Student: The target is a BIG2 domain-containing protein from Lactobacillaceae, possibly just one domain of it: MPITNEPLGPVHTTVKLVTPVKDLGDQIPKYLIEDPDATEATQTRYNSLQEVGDDFDPDSLVYLHAQAVFGGPNPPEAILVVKAVAENSFVSPTSINVDQSSVTGTVGGTTKVTTTVLPATATDKSVSAVSGDTKVASVSPNGDGSFTIAFKSAGNSTITFQTGVNDEITTTTHVSVAAAVTKVTGVKLDKTTLSGKVGGNDQLTANVQPSGATNQGVLFSSSDDTVAAVDNTGKVTYVKAGTAVITATTEDGGFTATSNVTVSA

The starting binder is this nanobody: QVQLQESGGGLVQAGGSLRLSCAASGFTDSKSQMGWYRQAPGKEREFVAAILNNGRTVYADSVKGRFTISRDNAKNTVYLQMNSLKPEDTAVYYCAALAWIDGLNYDYWGQGTQVTVSS

Computed backbone of the complex, before any changes:
Amino acid sequence: MPITNEPLGPVHTTVKLVTPVKDLGDQIPKYLIEDPDATEATQTRYNSLQEVGDDFDPDSLVYLHAQAVFGGPNPPEAILVVKAVAENSFVSPTSINVDQSSVTGTVGGTTKVTTTVLPATATDKSVSAVSGDTKVASVSPNGDGSFTIAFKSAGNSTITFQTGVNDEITTTTHVSVAAAVTKVTGVKLDKTTLSGKVGGNDQLTANVQPSGATNQGVLFSSSDDTVAAVDNTGKVTYVKAGTAVITATTEDGGFTATSNVTVSA
Amino acid sequence: QVQLQESGGGLVQAGGSLRLSCAASGFTDSKSQMGWYRQAPGKEREFVAAILNNGRTVYADSVKGRFTISRDNAKNTVYLQMNSLKPEDTAVYYCAALAWIDGLNYDYWGQGTQVTVSS
């Protein structure tokens, strides 16, 4: 790293020399200089003014300060010269927002949420995220300030986003996950025809398709309940000689299947 | 023969209401299972609501609490009261009937009526 000794311009805050804190005990004195070209902080230990002079011109502020320190009444064994990124270029975050304060989905789905760290000039915009219930929802960074939420099981979870430099700056997304639903695609009756005498009865059984469908509900009805009546369980009662059609209707999707009934005296 | 005629469709703002009617003619007996289906552009026809011979009703989950199906048995007319309409309710609405006629089972469909819900 090149070391330069250039005069400070009127726009720059002067080189800020932070005097050592006395409570550090026998710590080597640390002197902070700002390097406007530095991309990272560096530290160099100097055990003498001569060693400082190897890296800094004798008319530099660093050398003149080191000269006063090593030449003073209580000289230290060494000094640390810390080259820091200019402090006046760091902008702290003040808030974090998400594009969606709540999201919903079903098991197996995902969604993307995007965080924004403010002010837009903040130096460090890193964000971390935690799910309140990882069995319900997981969260993964995408690397660009957005996150993928995966819906794992039915329930609710709150995702908390926080800035990397200040974990007290947070925002949340509330996640609600619904169970996966298998839709009804049809229904069949075990008997497509029935016959019997007045006063008798029979049972119809409806098979909702597919067998794994979430809503297995079925409603029964008769075209003429004065001839053949049917209850909610599919029990058919033969009332009067004639014909009727019993219909099973699924709660999900309104699918139908019929049984033709003949009642004899 | 049997004809189903829908009416009451139109353009409505979100949050508004419409009442669809389906008049059935050509039946010899007023007791039939009737219902409503809808089809949005590029989608399959989907079930909306049905009213069974015994007056019991069935609704698709997407319309429960907002839509009400009813019937005037004397007129073989089925109504669909649609409240709190949303843009996703935009579709052609079809009336359908399942009836026993002359010992045969029939499925009958109307021509459809357009419902458009603007945001």
């Amino acid at each position: 790293m090149p070391i330069t000794n250039e005069p400070l311009g009127p726009v720059h805050t002067t080189v800020k020399l932070v005097t050592p804190v006395k409570d550090l005990g026998d710590q080597i004195p640390k002197y902070l200089i700002e390097d406007p070209d530095a991309t990272e902080a560096t530290q160099t230990r100097y055990n003498s003014l001569q060693e400082v002079g190897d890296d800094f011109d004798p008319d530099s502020l660093v050398y003149l300060h080191a000269q006063a320190v090593f030449g003073g009444p209580n000289p230290p064994e060494a000094i640390l010269v810390v080259k820091a990124v200019a402090e006046n270029s760091f902008v702290s975050p003040t808030s974090i927002n998400v594009d969606q304060s709540s999201v919903t989905g079903t098991v197996g789905g995902t969604t993307k949420v995007t965080t924004t760290v403010l002010p837009a000039t903040a130096t460090d915009k890193s964000v971390s995220a935690v799910s309140g219930d990882t069995k319900v929802a997981s969260v993964s960074p995408n690397g660009d300030g957005s996150f993928t939420i995966a819906f794992k099981s039915a329930g609710n979870s709150t995702i908390t986003f926080q800035t990397g430099v200040n974990d007290e700056i947070t925002t949340t997304t509330h996640v609600s996950v619904a169970a996966a639903v298998t839709k009804v695609t049809g229904v069949k009756l075990d008997k497509t025809t029935l016959s019997g005498k007045v006063g008798g009865n029979d049972q119809l059984t409806a098979n909702v398709q597919p067998s794994g469908a979430t809503n297995q509900g079925v409603l029964f009805s008769s075209s003429d309940d004065t001839v053949a009546a049917v209850d909610n369980t599919g029990k058919v009662t033969y009332v009067k000689a004639g014909t009727a059609v019993i219909t099973a209707t699924t709660e999900d999707g309104g699918f139908t299947a019929t049984s033709n009934v003949t009642v004899s005296a | 023969q049997v004809q189903l005629q829908e009416s009451g469709g139109g353009l409505v703002q979100a949050g508004g209401s419409l009442r669809l009617s389906c008049a059935a003619s050509g039946f010899t007996d007023s007791k039939s299972q009737m219902g409503w289906y809808r089809q949005a552009p590029g989608k399959e026809r989907e079930f909306v609501a049905a009213i069974l011979n015994n007056g019991r009703t069935v609704y698709a989950d997407s319309v429960k609490g907002r839509f009400t199906i009813s019937r005037d048995n004397a007129k073989n007319t089925v109504y669909l009261q649609m409240n709190s309409l949303k843009p996703e309710d935009t579709a052609v609405y079809y009336c359908a009937a399942l009836a026993w006629i002359d010992g045969l089972n029939y499925d009958y469909w109307g021509q459809g009526t357009q419902v458009t819900v603007s945001s």

How does it sit on the target?

Tutor: It lies across β-strands rich in serine and threonine. I number each chain sequentially, without an antibody scheme. In CDR2, L52, R56 and V58 gather around target L219, with L52 also against target S221 and V58 against E251. Binder N53 and N54 hydrogen-bond to the target backbone at S222 and F220, and R56 to target N232. In CDR1, Q33 hydrogen-bonds to target T249, while framework F47 rests on target G253 and G254. In CDR3, L98 meets target T256, W100 covers target S223 and V245, and N105 hydrogen-bonds to target T258.

All the structures and outcomes here are computed predictions, untested by experiment.

Student: Each candidate is compared with the parent sequence, the best design so far. What does V58→I + Y59→L + L98→E do?

Tutor: It is predicted to destabilize the complex greatly, and no reliable pose emerges. In the parent sequence, V58 and L98 both lie against the target, while Y59 only grazes target E251. Isoleucine may crowd target L219, or glutamate may bring a charge where it is poorly solvated, but these effects cannot be separated.

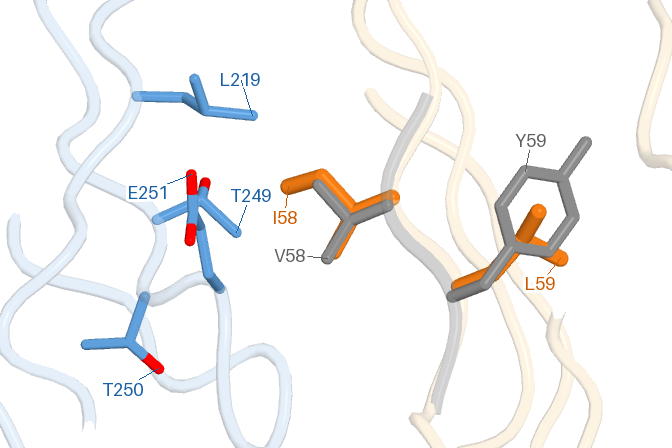
V58→I + Y59→L overlaid on the parent pose near target L219 and E251, with old side chains gray, new ones orange and target residues blue. The close-ups each come from a single predicted structure, whose polar contacts are dashed; the discussion ignores those that don't recur across predictions.

Student: What about N105→A?

Tutor: The modelled interaction gets weaker. Alanine cannot make the asparagine's hydrogen bond to target T258. That is a plausible cost, although the candidate's placement is too uncertain to confirm it.

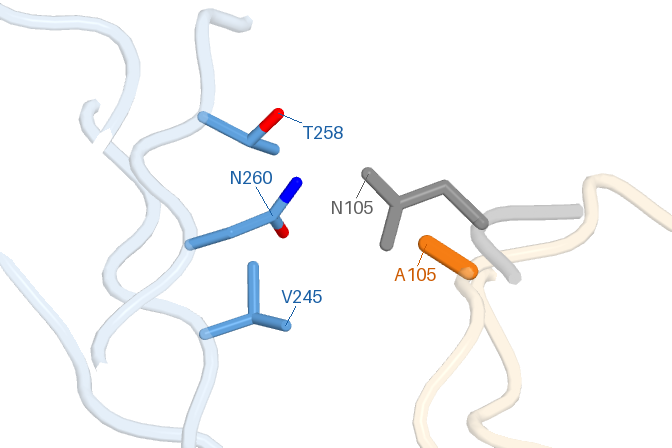
N105→A beside target V245, T258 and N260.

Student: And L52→F + Y59→F?

Tutor: The modelled interaction gets much weaker, with no dependable pose. Binder L52 fits against target L219 and S221, where a rigid ring may be too bulky. Binder Y59 loses only a hydroxyl at the rim, but it could share the blame.

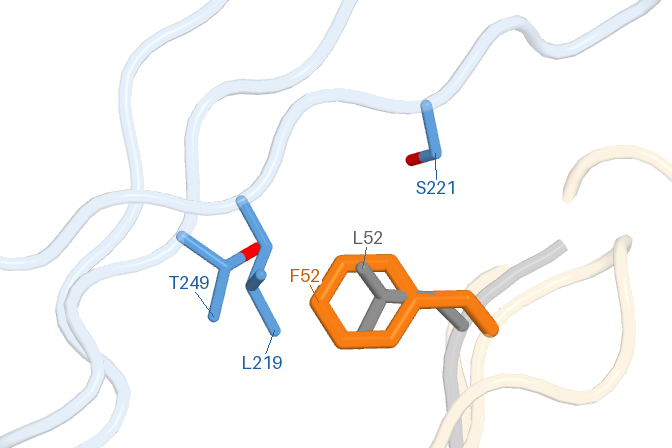
L52→F overlaid on the parent pose near target L219, S221 and T249.

Student: How does L52→Y fare alone?

Tutor: This single substitution is predicted to destabilize the complex severely, leaving the binder without a clear position. Both aromatic candidates at 52 fare badly, which suggests that the space beside target L219 and S221 suits a smaller, branched side chain.

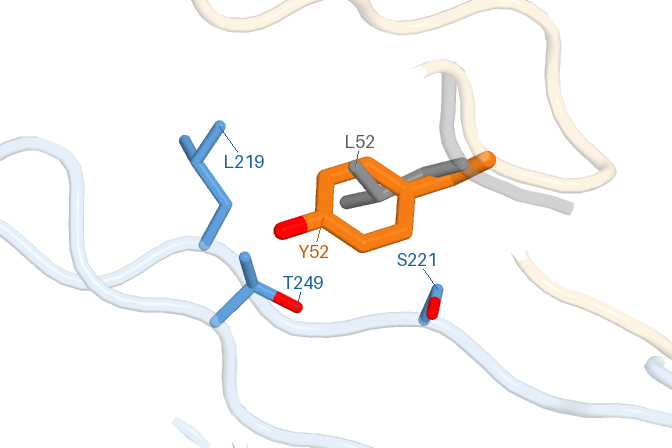
L52→Y overlaid on the parent pose near target L219, S221 and T249.

Student: What happens with V58→G?

Tutor: A large destabilization is predicted, and the pose becomes uncertain. Glycine removes the side chain that rests on target L219 and E251. That probably uncovers part of a small hydrophobic patch, and it may also loosen the binder's backbone.

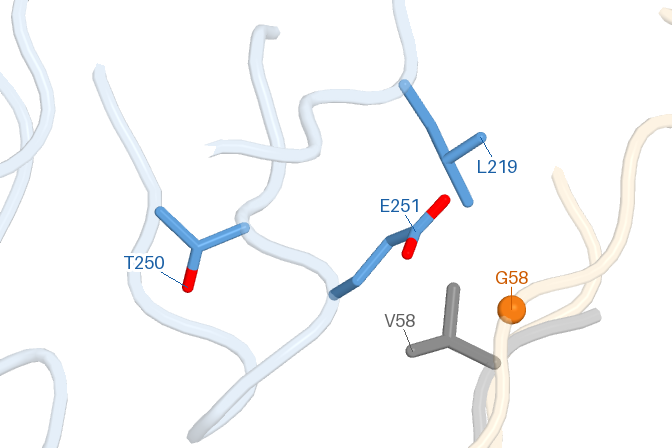
V58→G beside target L219, T250 and E251.

Student: And W100→I + N105→A?

Tutor: The modelled interaction gets much stronger, and this becomes the parent sequence. I100 keeps the tryptophan's partners, target S223 and V245. A105 gives up the hydrogen bond and only brushes target V245 and T258, while binder L98 loses contact with target T256.

Since N105→A alone is unfavorable, the gain points to W100→I, at least alongside alanine. A compact aliphatic group may fit against target V245 better than a broad indole, though the contacts alone do not explain so large a gain.

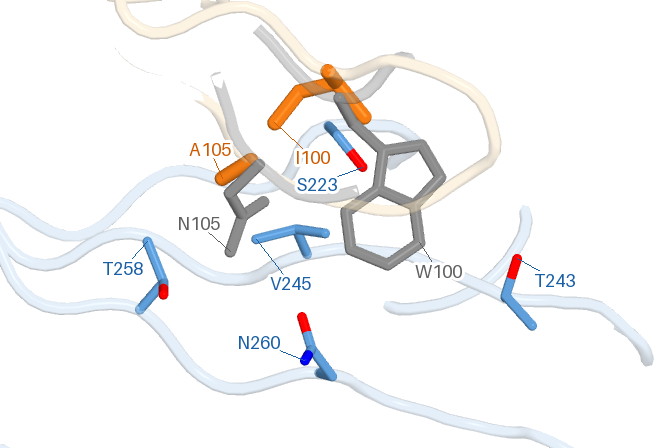
W100→I + N105→A beside target S223, V245 and T258.

Student: What does N53→Y do?

Tutor: It is predicted to stabilize the complex and is carried forward. The asparagine's hydrogen bond to the backbone of target S222 gives way to a ring lying along target S221, S222 and S223, plus a hydrogen bond to target T247. Small target side chains plausibly leave room for the ring, and tyrosine has the reach to find a new polar partner.

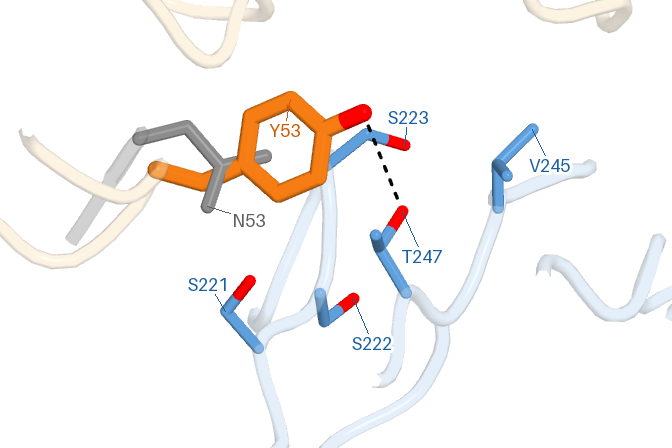
N53→Y beside target S221, S222, S223 and T247.

Student: How about Y53→T + A105→V?

Tutor: Here the modelled interaction gets much weaker. T53 regains the backbone bond to target S222 but loses the ring's broad contact and the bond to target T247. V105 now sits against target V245. Shortening residue 53 is a reasonable explanation, but the valine could also be disturbing CDR3.

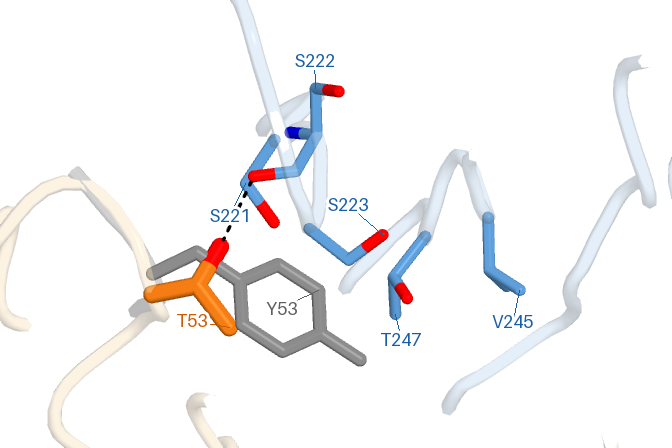
Y53→T beside target S221, S222, S223 and T247.

Student: And D29→F + Y53→Q + Y59→H?

Tutor: Together they are predicted to stabilize the complex, so all three enter the parent sequence. Q53 trades the tyrosine's contacts for a hydrogen bond to target S221. Binder residue 29 has no lasting target contact before or after, and H59 loses the tyrosine's light touch on target E251. Meanwhile, binder K31 comes to rest on target S223. Perhaps CDR1 settles differently, but no single substitution can take the credit.

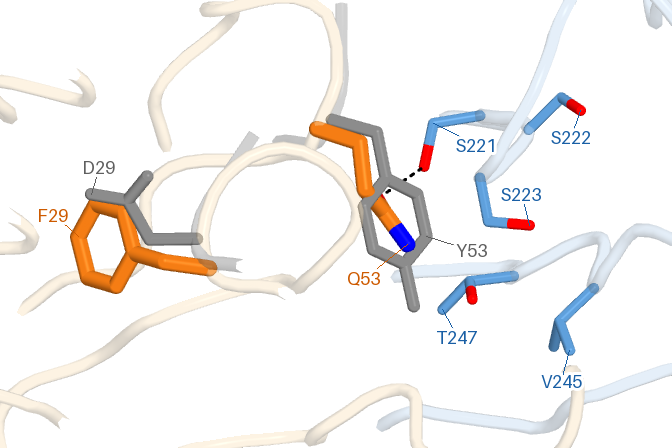
Y53→Q + D29→F, shown with target S221, S222, S223 and T247.

Student: What comes of G103→N?

Tutor: Predicted stability is essentially unchanged, and the parent sequence keeps glycine. G103 only skims target T243 and V245, whereas asparagine hydrogen-bonds to T243. An exposed hydrogen bond replaces bonds to water, which may be why it adds no clear benefit.

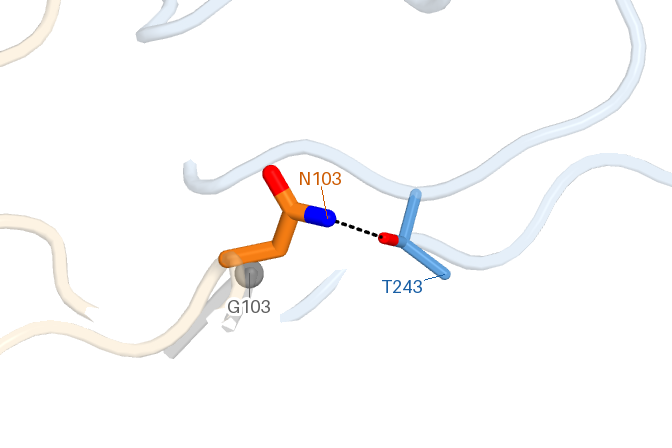
G103→N beside target T243.

Student: What about R56→Q + L98→Y?

Tutor: The pair is predicted to destabilize the complex sharply, with no trustworthy pose. In the current parent sequence, R56 hydrogen-bonds to target N232 and the backbone of F220, and L98 lies against target T247. Glutamine may be too short to bridge the arginine's partners, and tyrosine may be too large for the leucine's place.

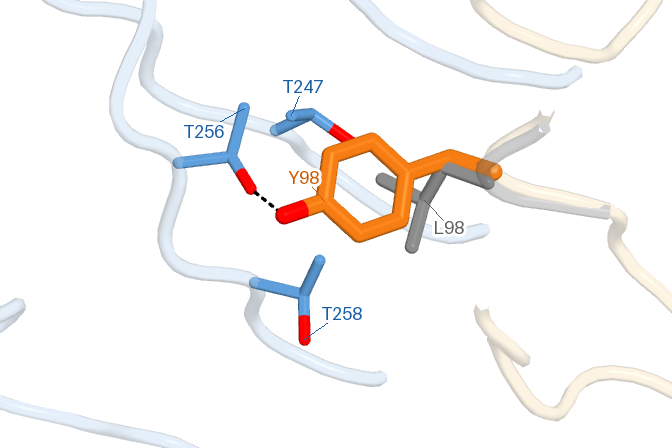
L98→Y beside target T247, T256 and T258.

Student: And Q33→L + Q53→H + I100→N?

Tutor: The modelled interaction gets far weaker, and the binder cannot be placed reliably. Leucine cannot keep Q33's hydrogen bond to target T249, histidine changes the geometry offered to target S221, and asparagine puts a polar amide where I100 meets target V245. Any of these could contribute.

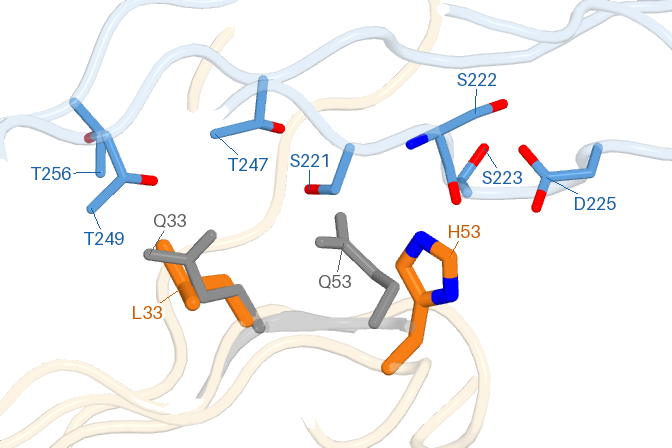
Q33→L + Q53→H overlaid on the parent pose near target S221, T247 and T249.

Student: How does Q53→L + R56→H compare?

Tutor: It makes the modelled interaction much weaker. L53 leans on target S223 but cannot hydrogen-bond to S221, and binder K31 loses its own contact with S223. H56 hardly reaches target L219, and the arginine's bonds to target F220 and N232 are gone. Losing these polar links in CDR2 is the likely cost, though each substitution's share is unknown.

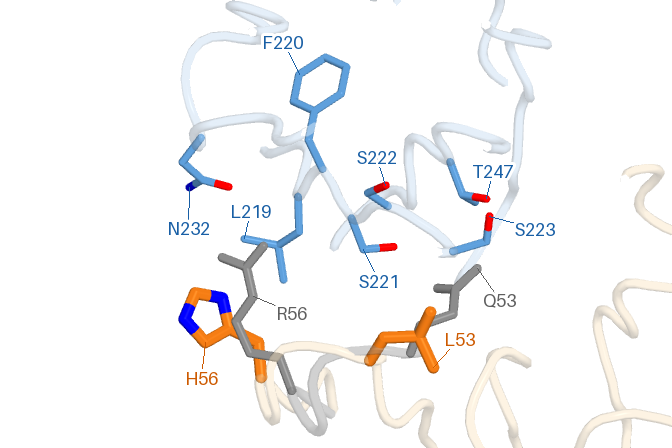
Q53→L + R56→H beside target L219, F220, S221, S223 and N232.

Student: What does T57→V + V58→D do?

Tutor: It is predicted to destabilize the complex heavily, leaving no settled pose. Binder T57 has only marginal contact with target L219. Aspartate at 58 would put a negative charge next to both that hydrophobic leucine and the acidic target E251. This reading agrees with the V58→G result, although T57→V may also matter.

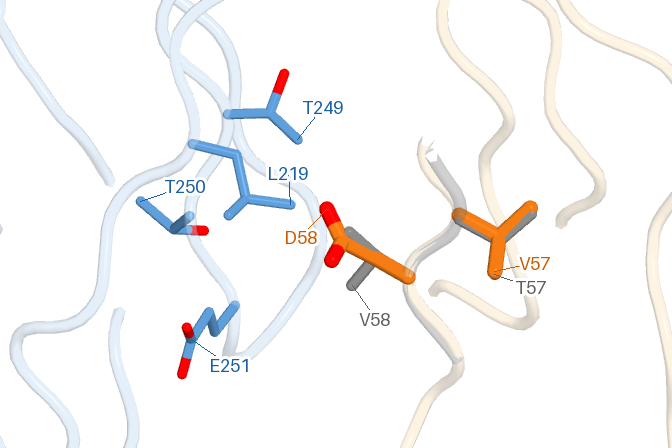
T57→V + V58→D overlaid on the parent pose near target L219 and E251.

Student: And L98→D + I100→M?

Tutor: A much weaker interaction is predicted, and the arrangement is unresolved. Aspartate replaces the leucine lying on target T247 with a short, charged group that is costly to bury. Methionine stays hydrophobic, but it is more flexible than isoleucine and may sit less snugly on target S223 and V245.

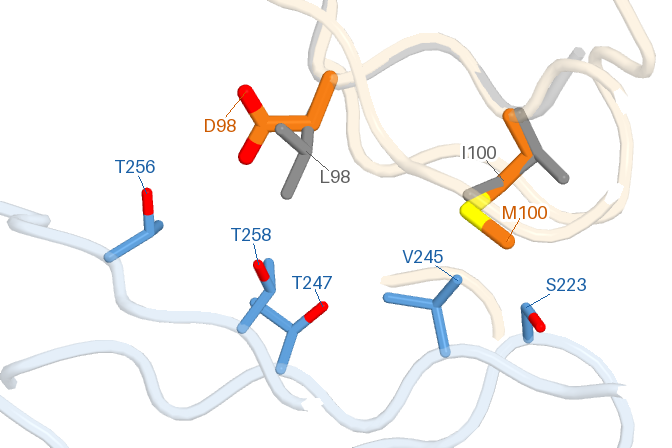
L98→D + I100→M overlaid on the parent pose near target S223, V245 and T247.

Student: What about L98→E + G103→S?

Tutor: The modelled interaction gets much weaker. Yet E98 replaces the leucine's packing with hydrogen bonds to target T247 and T256, and S103 adds a bond to target T243, which glycine only skims. Since position 103 tolerates asparagine, glutamate is the likelier cause. Its new bonds may not repay the cost of stripping water from a carboxylate.

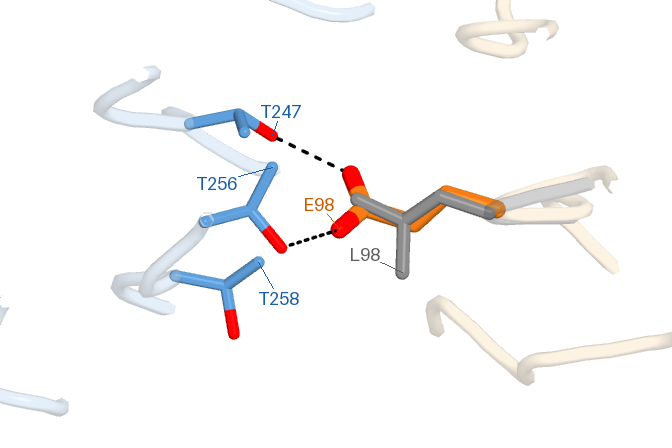
L98→E beside target T247, T256 and T258.

Student: Which design ranks highest overall?

Tutor: The one carrying D29→F + N53→Q + Y59→H + W100→I + N105→A. Its modelled interaction is much stronger than the starting design's, and its interface is predicted with confidence. Its sequence is: QVQLQESGGGLVQAGGSLRLSCAASGFTFSKSQMGWYRQAPGKEREFVAAILQNGRTVHADSVKGRFTISRDNAKNTVYLQMNSLKPEDTAVYYCAALAIIDGLAYDYWGQGTQVTVSS

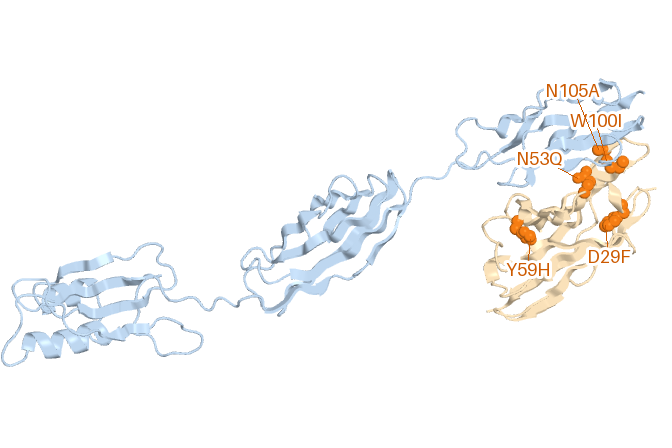
The whole final complex, with the target pale blue, the binder pale orange and side chains that differ from the start as orange spheres.

Student: So what does this target want from a binder?

Tutor: The predictions favor modest aliphatic side chains against its strands: L52 and V58 around target L219, L98 on target T247, and I100 on target S223 and V245. Polar groups complete the fit, with Q33 bonding to target T249, R56 to target F220 and N232, and K31 resting on target S223 while forming a salt bridge with D224. Position 53 seems to suit a long hydrogen-bonding side chain, glutamine or tyrosine. F47 covers target G253 and G254, though neither it nor K31 is varied.

The clearest things to avoid are an aromatic ring at 52, glycine at 58 and tryptophan at 100. Combined substitutions also argue, less directly, against acidic residues at 58 or 98 and against replacing Q33 or R56. An added hydrogen bond is no guarantee of a stronger predicted interaction, especially when it comes at the price of hydrophobic packing.